Nanobody variants against a DUF4318 domain-containing protein

The target is a DUF4318 domain-containing protein from Bacillota.

Target sequence: MAIFKKEVFNMFSKDRFVIELDDRYFNQKDLINAACGYLNNQGKKCEIVNIYTLLIDGKKYSATERNLNMGGVPLQQVIVKEIKN

Starting nanobody, numbered sequentially like the target: QLQLVETGGGLVKPGGSLRLSCVVSGFSVYLHRMAWVRQAPGKELEWVSDIIALIDETYYADSVKGRFTISTDNAKNTLYLQMSSLKPEDTAVYYCARRQVGYPNRYAYWGQGTQVTVSS

Computed backbone of the complex, before any changes:
């Protein structure tokens, strides 16, 4: 993918984006571990702060699940949103 | 042992208020995404509200926004739903539940429910 997918990826906005992983995860710990691994593989510095919080290139983000019902096959997304102090 | 117990239901007139409580044992409401869901007679389960207390995030169905407030008391390991401006359409059995990751509208553990009836 050479360009943004606004519905799947956040714009390269500083404050939020969406991850769609290759596998489905059935608990938050596995989900956030997979999201963090994906971001590291994409060249970000990602660490887990807690089961709902990532540190990505020095900034904190919440990582929450959203499921879209796509004609009977749910699409699992991770919503990554900057935590503002 | 995992247990969720809802209380606080009852009969109330339209426009009235109720506060539902859900006392949880066996896991922390602070650390899990918790939900209120409801089922009206003859209807499917309807999601009402979620909370992720650890990061202070709440979510509401459009049908209840501005009227219902979800919250927790982490010291008591208790989930709440403050309902106001109640309508006959809010009549249902209300359940608290721990949301299951990986599927829309699926919940790993349930309470037994508490009846809310909104009638003239």
């Amino acid at each position: 993918m050479a360009i943004f997918k606004k519905e799947v990826f956040n714009m390269f906005s500083k404050d939020r984006f969406v991850i769609e992983l290759d596998d489905r995860y059935f608990n938050q710990k596995d989900l956030i571990n997979a999201a963090c691994g994906y971001l590291n593989n994409q060249g970000k510095k990602c660490e887990i702060v807690n089961i709902y919080t990532l540190l990505i290139d020095g900034k904190k983000y919440s990582a929450t699940e959203r499921n879209l019902n796509m004609g009977g096959v749910p699409l699992q997304q991770v919503i990554v949103k900057e935590i503002k102090n | 042992q995992l247990q969720l117990v809802e209380t606080g239901g009852g009969l109330v007139k339209p426009g009235g208020s109720l506060r539902l409580s859900c006392v949880v044992s066996g896991f922390s409401v602070y650390l899990h995404r918790m939900a209120w869901v409801r089922q009206a007679p003859g209807k499917e389960l309807e999601w009402v509200s979620d909370i992720i207390a650890l990061i202070d995030e709440t979510y509401y169905a459009d049908s209840v926004k501005g009227r219902f407030t979800i919250s927790t008391d982490n010291a008591k390991n208790t989930l709440y739903l403050q309902m106001s401006s109640l309508k006959p359409e809010d009549t249902a059995v209300y359940y608290c539940a721990r949301r299951q990751v990986g599927y829309p509208n699926r919940y790993a553990y349930w309470g037994q429910g508490t009846q809310v009836t909104v009638s003239s």

All structures and outcomes here are computed rather than measured, and real binding may differ.

Step 1. Are L31D, H32Y and E57D likely to make the nanobody stickier toward the target? Result: Yes, likely stickier. CDR1 positions 31 and 32 only graze target Tyr52, before and after. In CDR2, the shorter Asp57 gives up Glu57's hydrogen bond to target Ser62, while binder Gln100 gains one to the backbone of target Phe26. No single mutation can be credited, and all three enter the working design, the best variant so far.

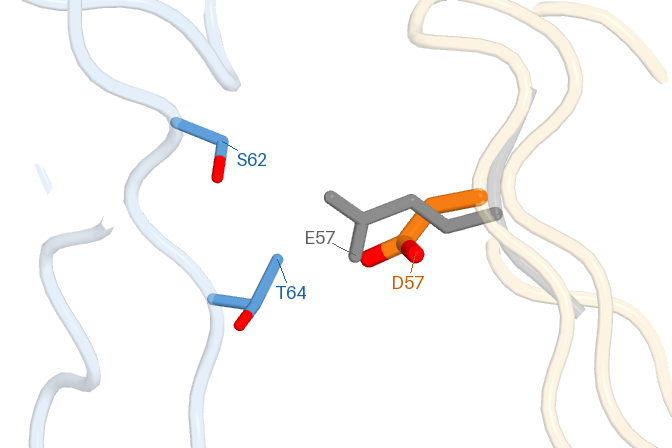
E57D beside target Ser62 and Thr64, with the old side chain gray, the new one orange and target residues blue. Dashes in these pictures mark polar contacts in a single prediction; some don't hold up in repeat predictions, and the text doesn't count them.

Step 2. Is the Y30R, R33P, R99K, Q100E variant a poorer binder than the working design? Result: Yes, it is predicted to be far poorer, and cannot be placed reliably on the target. Binder Tyr30 and Arg99 have no lasting contacts to lose, but Arg33 and Gln100 donate hydrogen bonds to the target backbone at Glu65 and Phe26. Neither proline nor charged glutamate can do that, which may contribute.

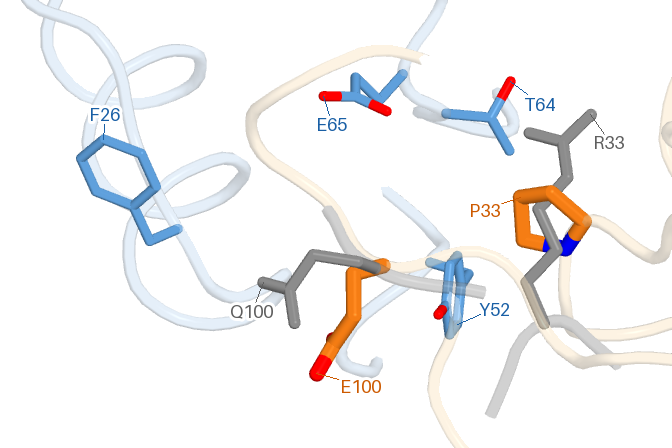
R33P and Q100E with target Phe26, Tyr52, Thr64 and Glu65.

Step 3. Do D31E, L54S, I55V and Y103H improve recognition of the target? Result: No, predicted recognition worsens sharply, leaving the binding position uncertain. In the working design, Leu54 and Ile55 rest against target Tyr52, and Tyr103 against target Phe26. Reduced nonpolar cover for these two loop rings is a possible cause.

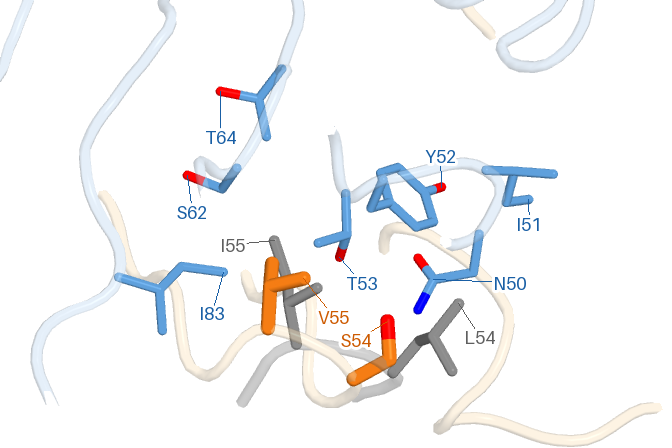
I55V and L54S near target Asn50, Tyr52, Ser62 and Thr64.

Step 4. Is the D31L, R33P, R106G version a better binder than the working design? Result: No, it is expected to be much poorer, and no dependable complex emerges. Of the binder residues replaced, only Arg33 hydrogen-bonds to the target. Proline and glycine also alter backbone flexibility, so the cause remains open.

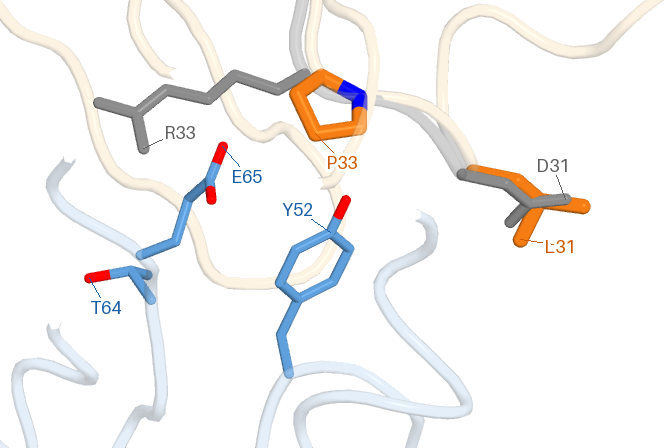
D31L and R33P laid onto the earlier pose, with target Tyr52, Thr64 and Glu65.

Step 5. Are I52M, L54T, V101S and G102Y likely to make the binder stickier? Result: No, likely far less sticky, with no trustworthy placement. Before mutation, binder Ile52 and Leu54 meet target Tyr52, while binder Val101 lies against target Phe26, Asn27 and Glu65. The backbone of binder Gly102 hydrogen-bonds to target Arg24 and Glu65, a close approach that a tyrosine ring could obstruct.

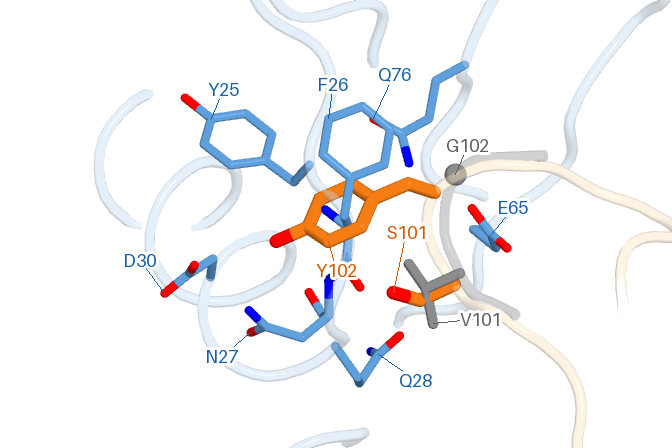
G102Y and V101S laid onto the earlier pose, with target Phe26, Asn27 and Glu65.

Step 6. Is the Y103L variant a poorer binder than the working design? Result: Yes, it is predicted to be poorer. At this CDR3 position both side chains touch target Phe26, so the contacts alone do not explain the loss. A flat aromatic ring may simply fit that phenylalanine better than branched leucine does.

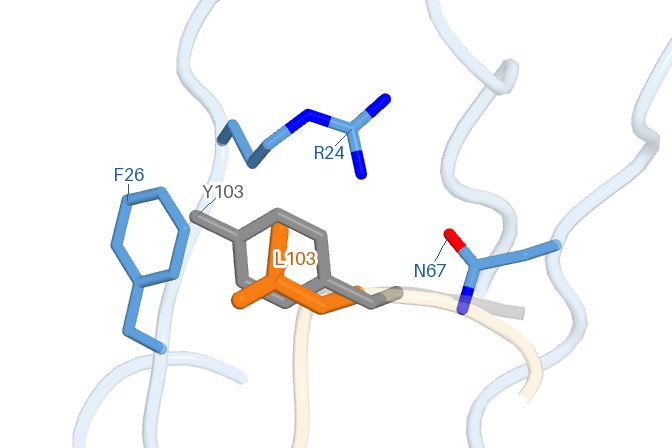
Y103L beside target Arg24, Phe26 and Asn67.

Step 7. Do I52R, Q100V and V101T improve recognition? Result: No, modelled recognition is far worse, and the bound arrangement is unclear. Binder position 100 can no longer hydrogen-bond through its side chain to target Phe26. A charge at binder position 52 and a hydroxyl at 101 may also disturb the packing that isoleucine and valine provide.

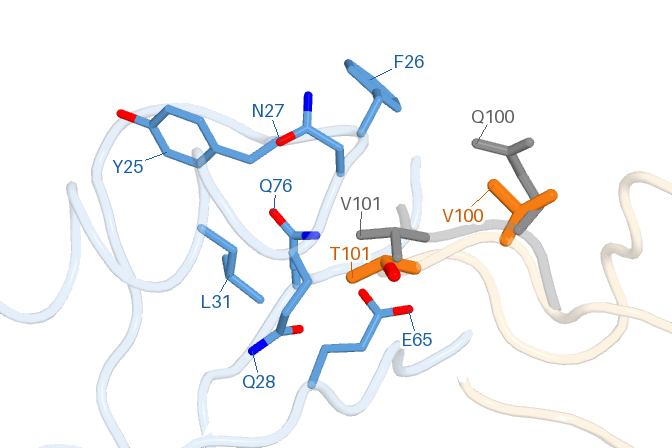
V101T and Q100V laid onto the earlier pose, with target Phe26, Asn27 and Glu65.

Step 8. Is the V101F version a better binder than the working design? Result: Yes, it is predicted to be the better binder. Phe101 in CDR3 keeps valine's contacts with target Phe26, Asn27 and Glu65, and also reaches target Tyr25 and the helix residues Gln28 and Leu31. The larger ring probably fills the space between loop, helix and strand more completely. Binder Arg33 and Gln100 lose their hydrogen bonds to the target backbone, while binder Asp57 gains a salt bridge to target Lys81. V101F is carried forward.

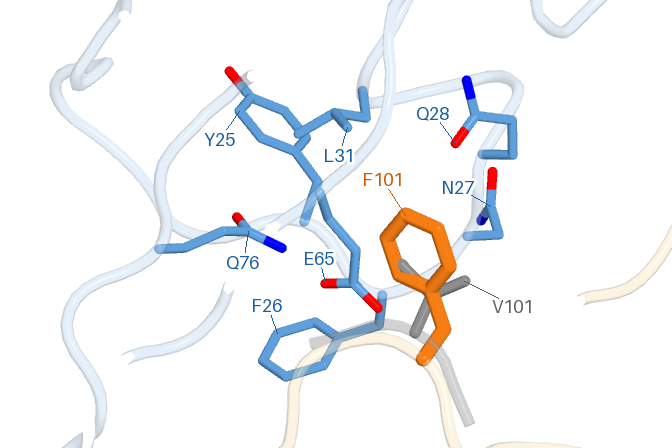
V101F among target Tyr25, Phe26, Asn27, Gln28, Leu31 and Glu65.

Step 9. Is F101R likely to make the binder stickier? Result: No, likely much less sticky, and no credible complex forms in the prediction. Arginine is large too, but its flexible, charged side chain presumably cannot replace a ring against target Tyr25, Phe26 and Leu31.

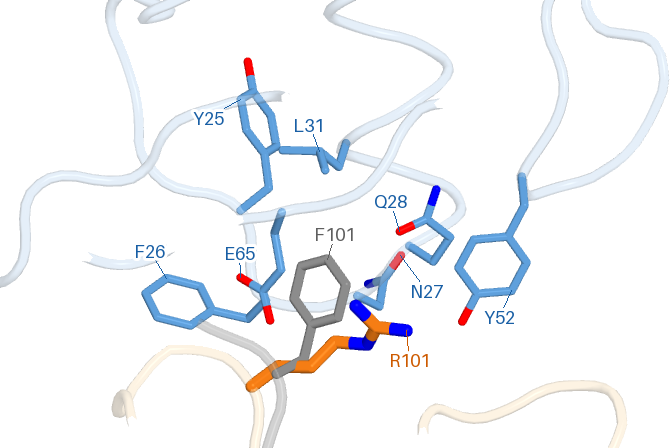
F101R laid onto the earlier pose, with target Tyr25, Phe26, Leu31 and Glu65.

Step 10. Is the R33G, I52W, L54I, F101E variant a poorer binder than the working design? Result: Yes, it is computed to be far poorer, with no reliable orientation. Glutamate brings a charge to the partly nonpolar site of binder Phe101, a plausible cause. Binder Ile52 and Leu54, both against target Tyr52, change too, so the blame may be shared.

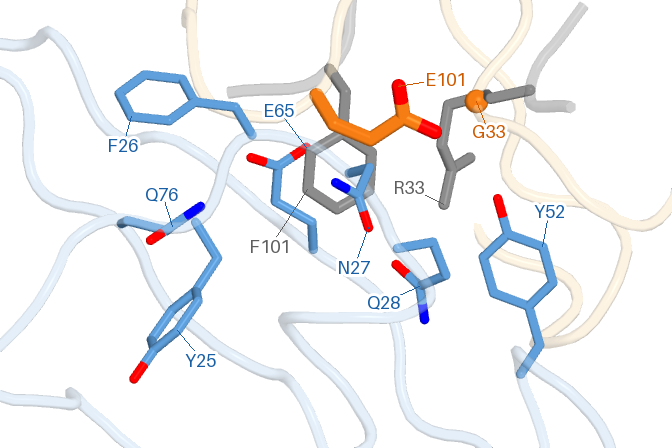
F101E and R33G with target Tyr25, Phe26, Tyr52 and Glu65.

Step 11. Do D31L, Y32H, R33P and I55V improve recognition? Result: Yes, predicted recognition improves. Binder Leu31 packs against target Tyr52, replacing Asp31's backbone hydrogen bond, while His32 and Pro33 only skim the target. Where binder Ile55 meets target Tyr52, Val55 lies on the target's strands at Ser62, Thr64, Ile79 and Lys81. Binder Leu54 adds target Ser62 and Thr64, binder Ile52 trades target Tyr52 for Arg66, and binder Asp57 loses its bridge to Lys81. CDR2 appears to settle more fully onto the strands, though no one mutation can be singled out. All four join the working design.

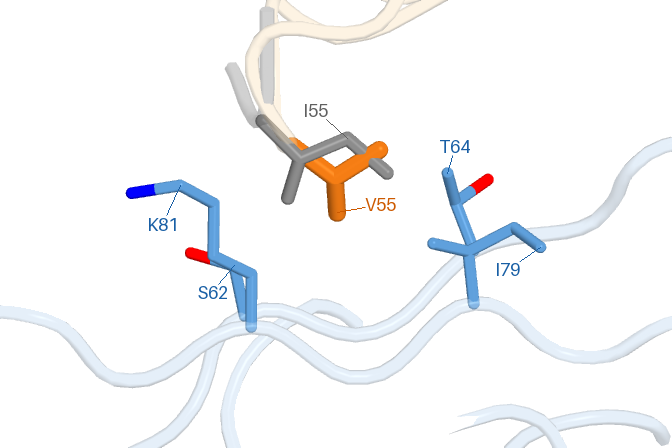
I55V with target Ser62, Thr64, Ile79 and Lys81, the old binder laid onto the new pose.

Step 12. Is the L54R, Y59T, G102Y, Y103L version a better binder than the working design? Result: No, it is expected to be far poorer, and its placement is uncertain. Binder Leu54 covers target Tyr52, Ser62 and Thr64, and binder Tyr59 leans on target Arg66. Replacing both may weaken CDR2's fit, while CDR3 loses its compact glycine and takes a leucine already unfavorable alone.

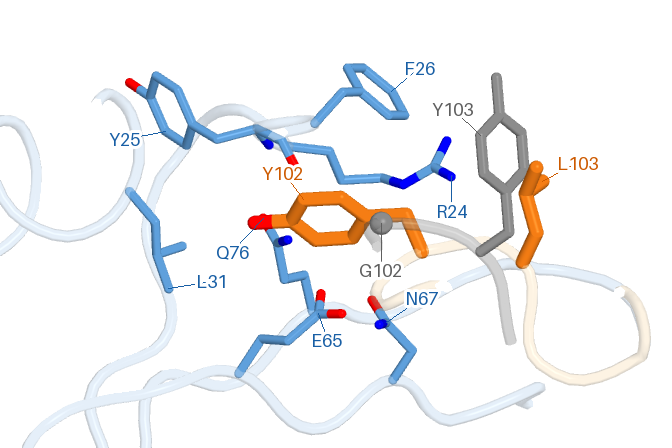
G102Y and Y103L laid onto the earlier pose, with target Arg24, Phe26 and Glu65.

Step 13. Is D57W likely to make the binder stickier? Result: No, likely less sticky. In the working design, Asp57 now forms a salt bridge with target Arg16. Tryptophan exchanges this for contact with target Ile79, and binder Asp56 also loses its bridge to target Lys81. Charge pairing seems worth more here than added nonpolar surface.

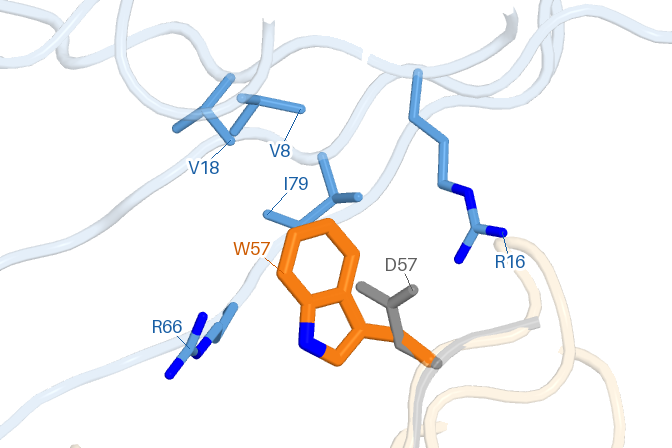
D57W near target Arg16, Arg66 and Ile79.

Step 14. Is the F101L variant a poorer binder than the working design? Result: Yes, it is predicted to be far poorer. Leucine keeps most of the ring's partners but misses target Tyr25. Contacts also shift in CDR1 and CDR2, where binder Ile52 leaves target Arg66. Being nonpolar is apparently insufficient without the ring's reach and shape.

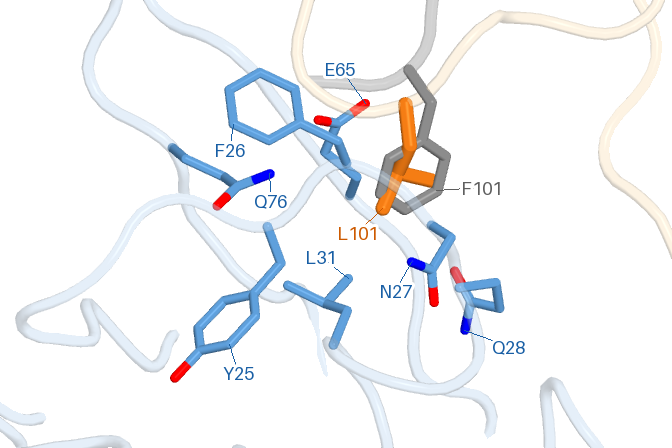
F101L among target Tyr25, Phe26, Gln28, Leu31 and Glu65.

Step 15. Does V55F improve recognition? Result: No, modelled recognition worsens greatly. Binder Phe55 retains valine's partners, adds target Ala63 and makes a backbone hydrogen bond to target Lys81. However, binder Leu54 leaves target Tyr52, and binder Asp56 loses its salt bridge to Lys81. The bulky ring may gain its contacts by displacing its neighbors.

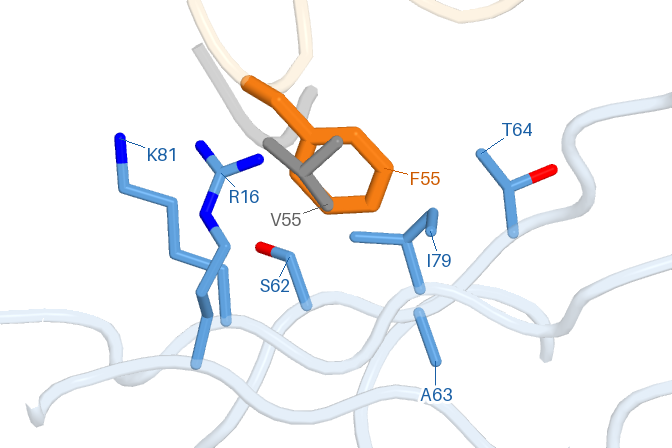
V55F against target Ser62, Ala63, Thr64, Ile79 and Lys81.

Step 16. Is the V55I, D57E, F101V, Y103E version a better binder than the working design? Result: No, it is computed to be much poorer, without a convincing bound structure. The CDR2 mutations each add one carbon, while CDR3 loses both rings that meet target Phe26. Steps 6 and 8 suggest that those rings matter.

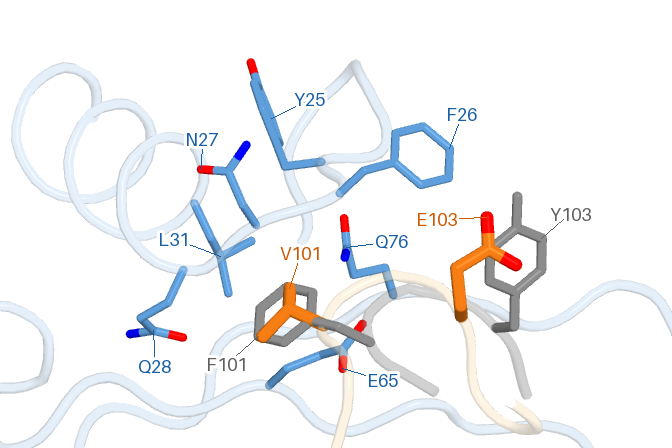
F101V and Y103E with target Tyr25, Phe26, Leu31 and Glu65.

Step 17. Are L31I, D57Q and Y103V likely to make the binder stickier? Result: No, likely far less sticky, and the new contacts cannot be assigned. Neutral Gln57 cannot keep the binder's salt bridge with target Arg16, and binder Val103 offers target Phe26 no ring. Isoleucine may also fit target Tyr52 differently from leucine.

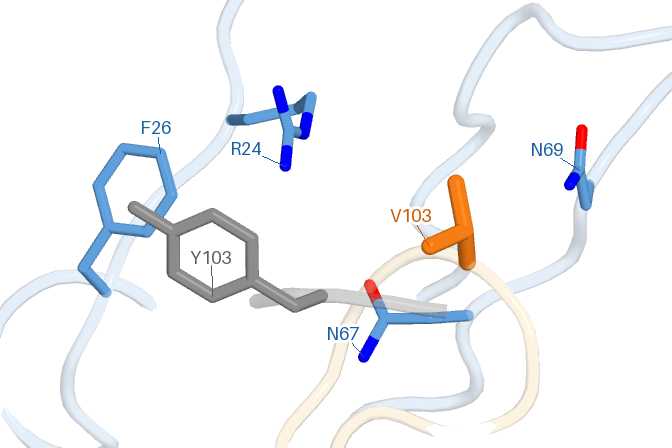
Y103V laid onto the earlier pose, with target Arg24, Phe26, Asn67 and Asn69.

Step 18. Is the L31M, F101T, P104Y variant a poorer binder than the working design? Result: Yes, it is predicted to be far poorer. Binder Thr101 falls short of target Tyr25, Gln28 and Leu31. Binder Tyr104 keeps proline's contacts with target Asn67, Asn69 and Pro74 but loses Leu68, and binder Met31 only brushes target Tyr52. Added packing by binder His32 and Pro33 apparently cannot offset these losses and others in CDR2.

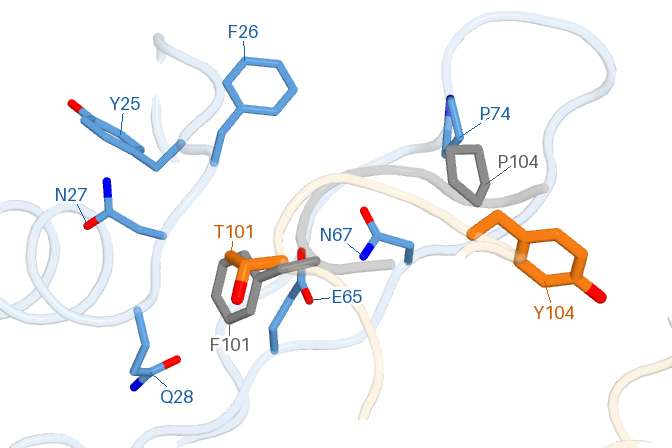
F101T and P104Y with target Tyr25, Phe26, Glu65, Asn67 and Pro74.

The best design overall comes from step 11. It differs from the start by R33P, I55V, E57D and V101F, has a confidently modelled interface, and is predicted to bind far better.

Final sequence: QLQLVETGGGLVKPGGSLRLSCVVSGFSVYLHPMAWVRQAPGKELEWVSDIIALVDDTYYADSVKGRFTISTDNAKNTLYLQMSSLKPEDTAVYYCARRQFGYPNRYAYWGQGTQVTVSS

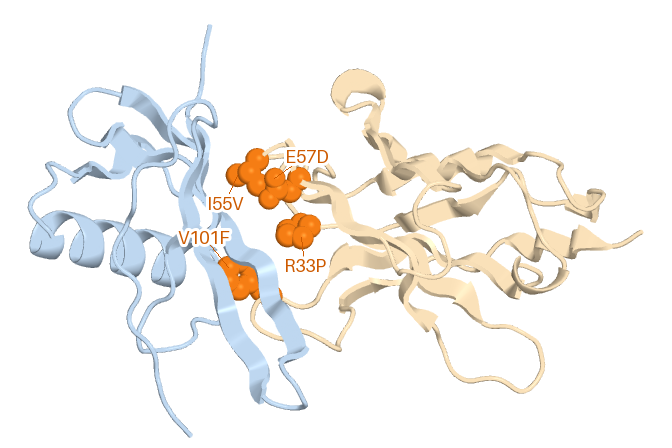
The whole final complex, with the target pale blue, the binder pale orange and side chains that differ from the start as orange spheres.

What, then, does this target want from a binder? In CDR3, the predictions favor phenylalanine at 101, against target Tyr25 through Gln28, Leu31 and Glu65, and tyrosine at 103, against target Phe26. Binder Gly102 supplies backbone hydrogen bonds and Pro104 supplies packing, though neither is tested alone. In CDR2, the predictions favor a small nonpolar side chain at 55 on the target's strands, and aspartates at 56 and 57 facing target Lys81 and Arg16. Binder leucines at 31 and 54 cover target Tyr52, while binder Ile52 and Tyr59 meet target Arg66. The clearest things to avoid in the binder, as predicted from single mutations, are a smaller or positively charged residue at 101, leucine at 103, and a bulky ring at 55 or 57.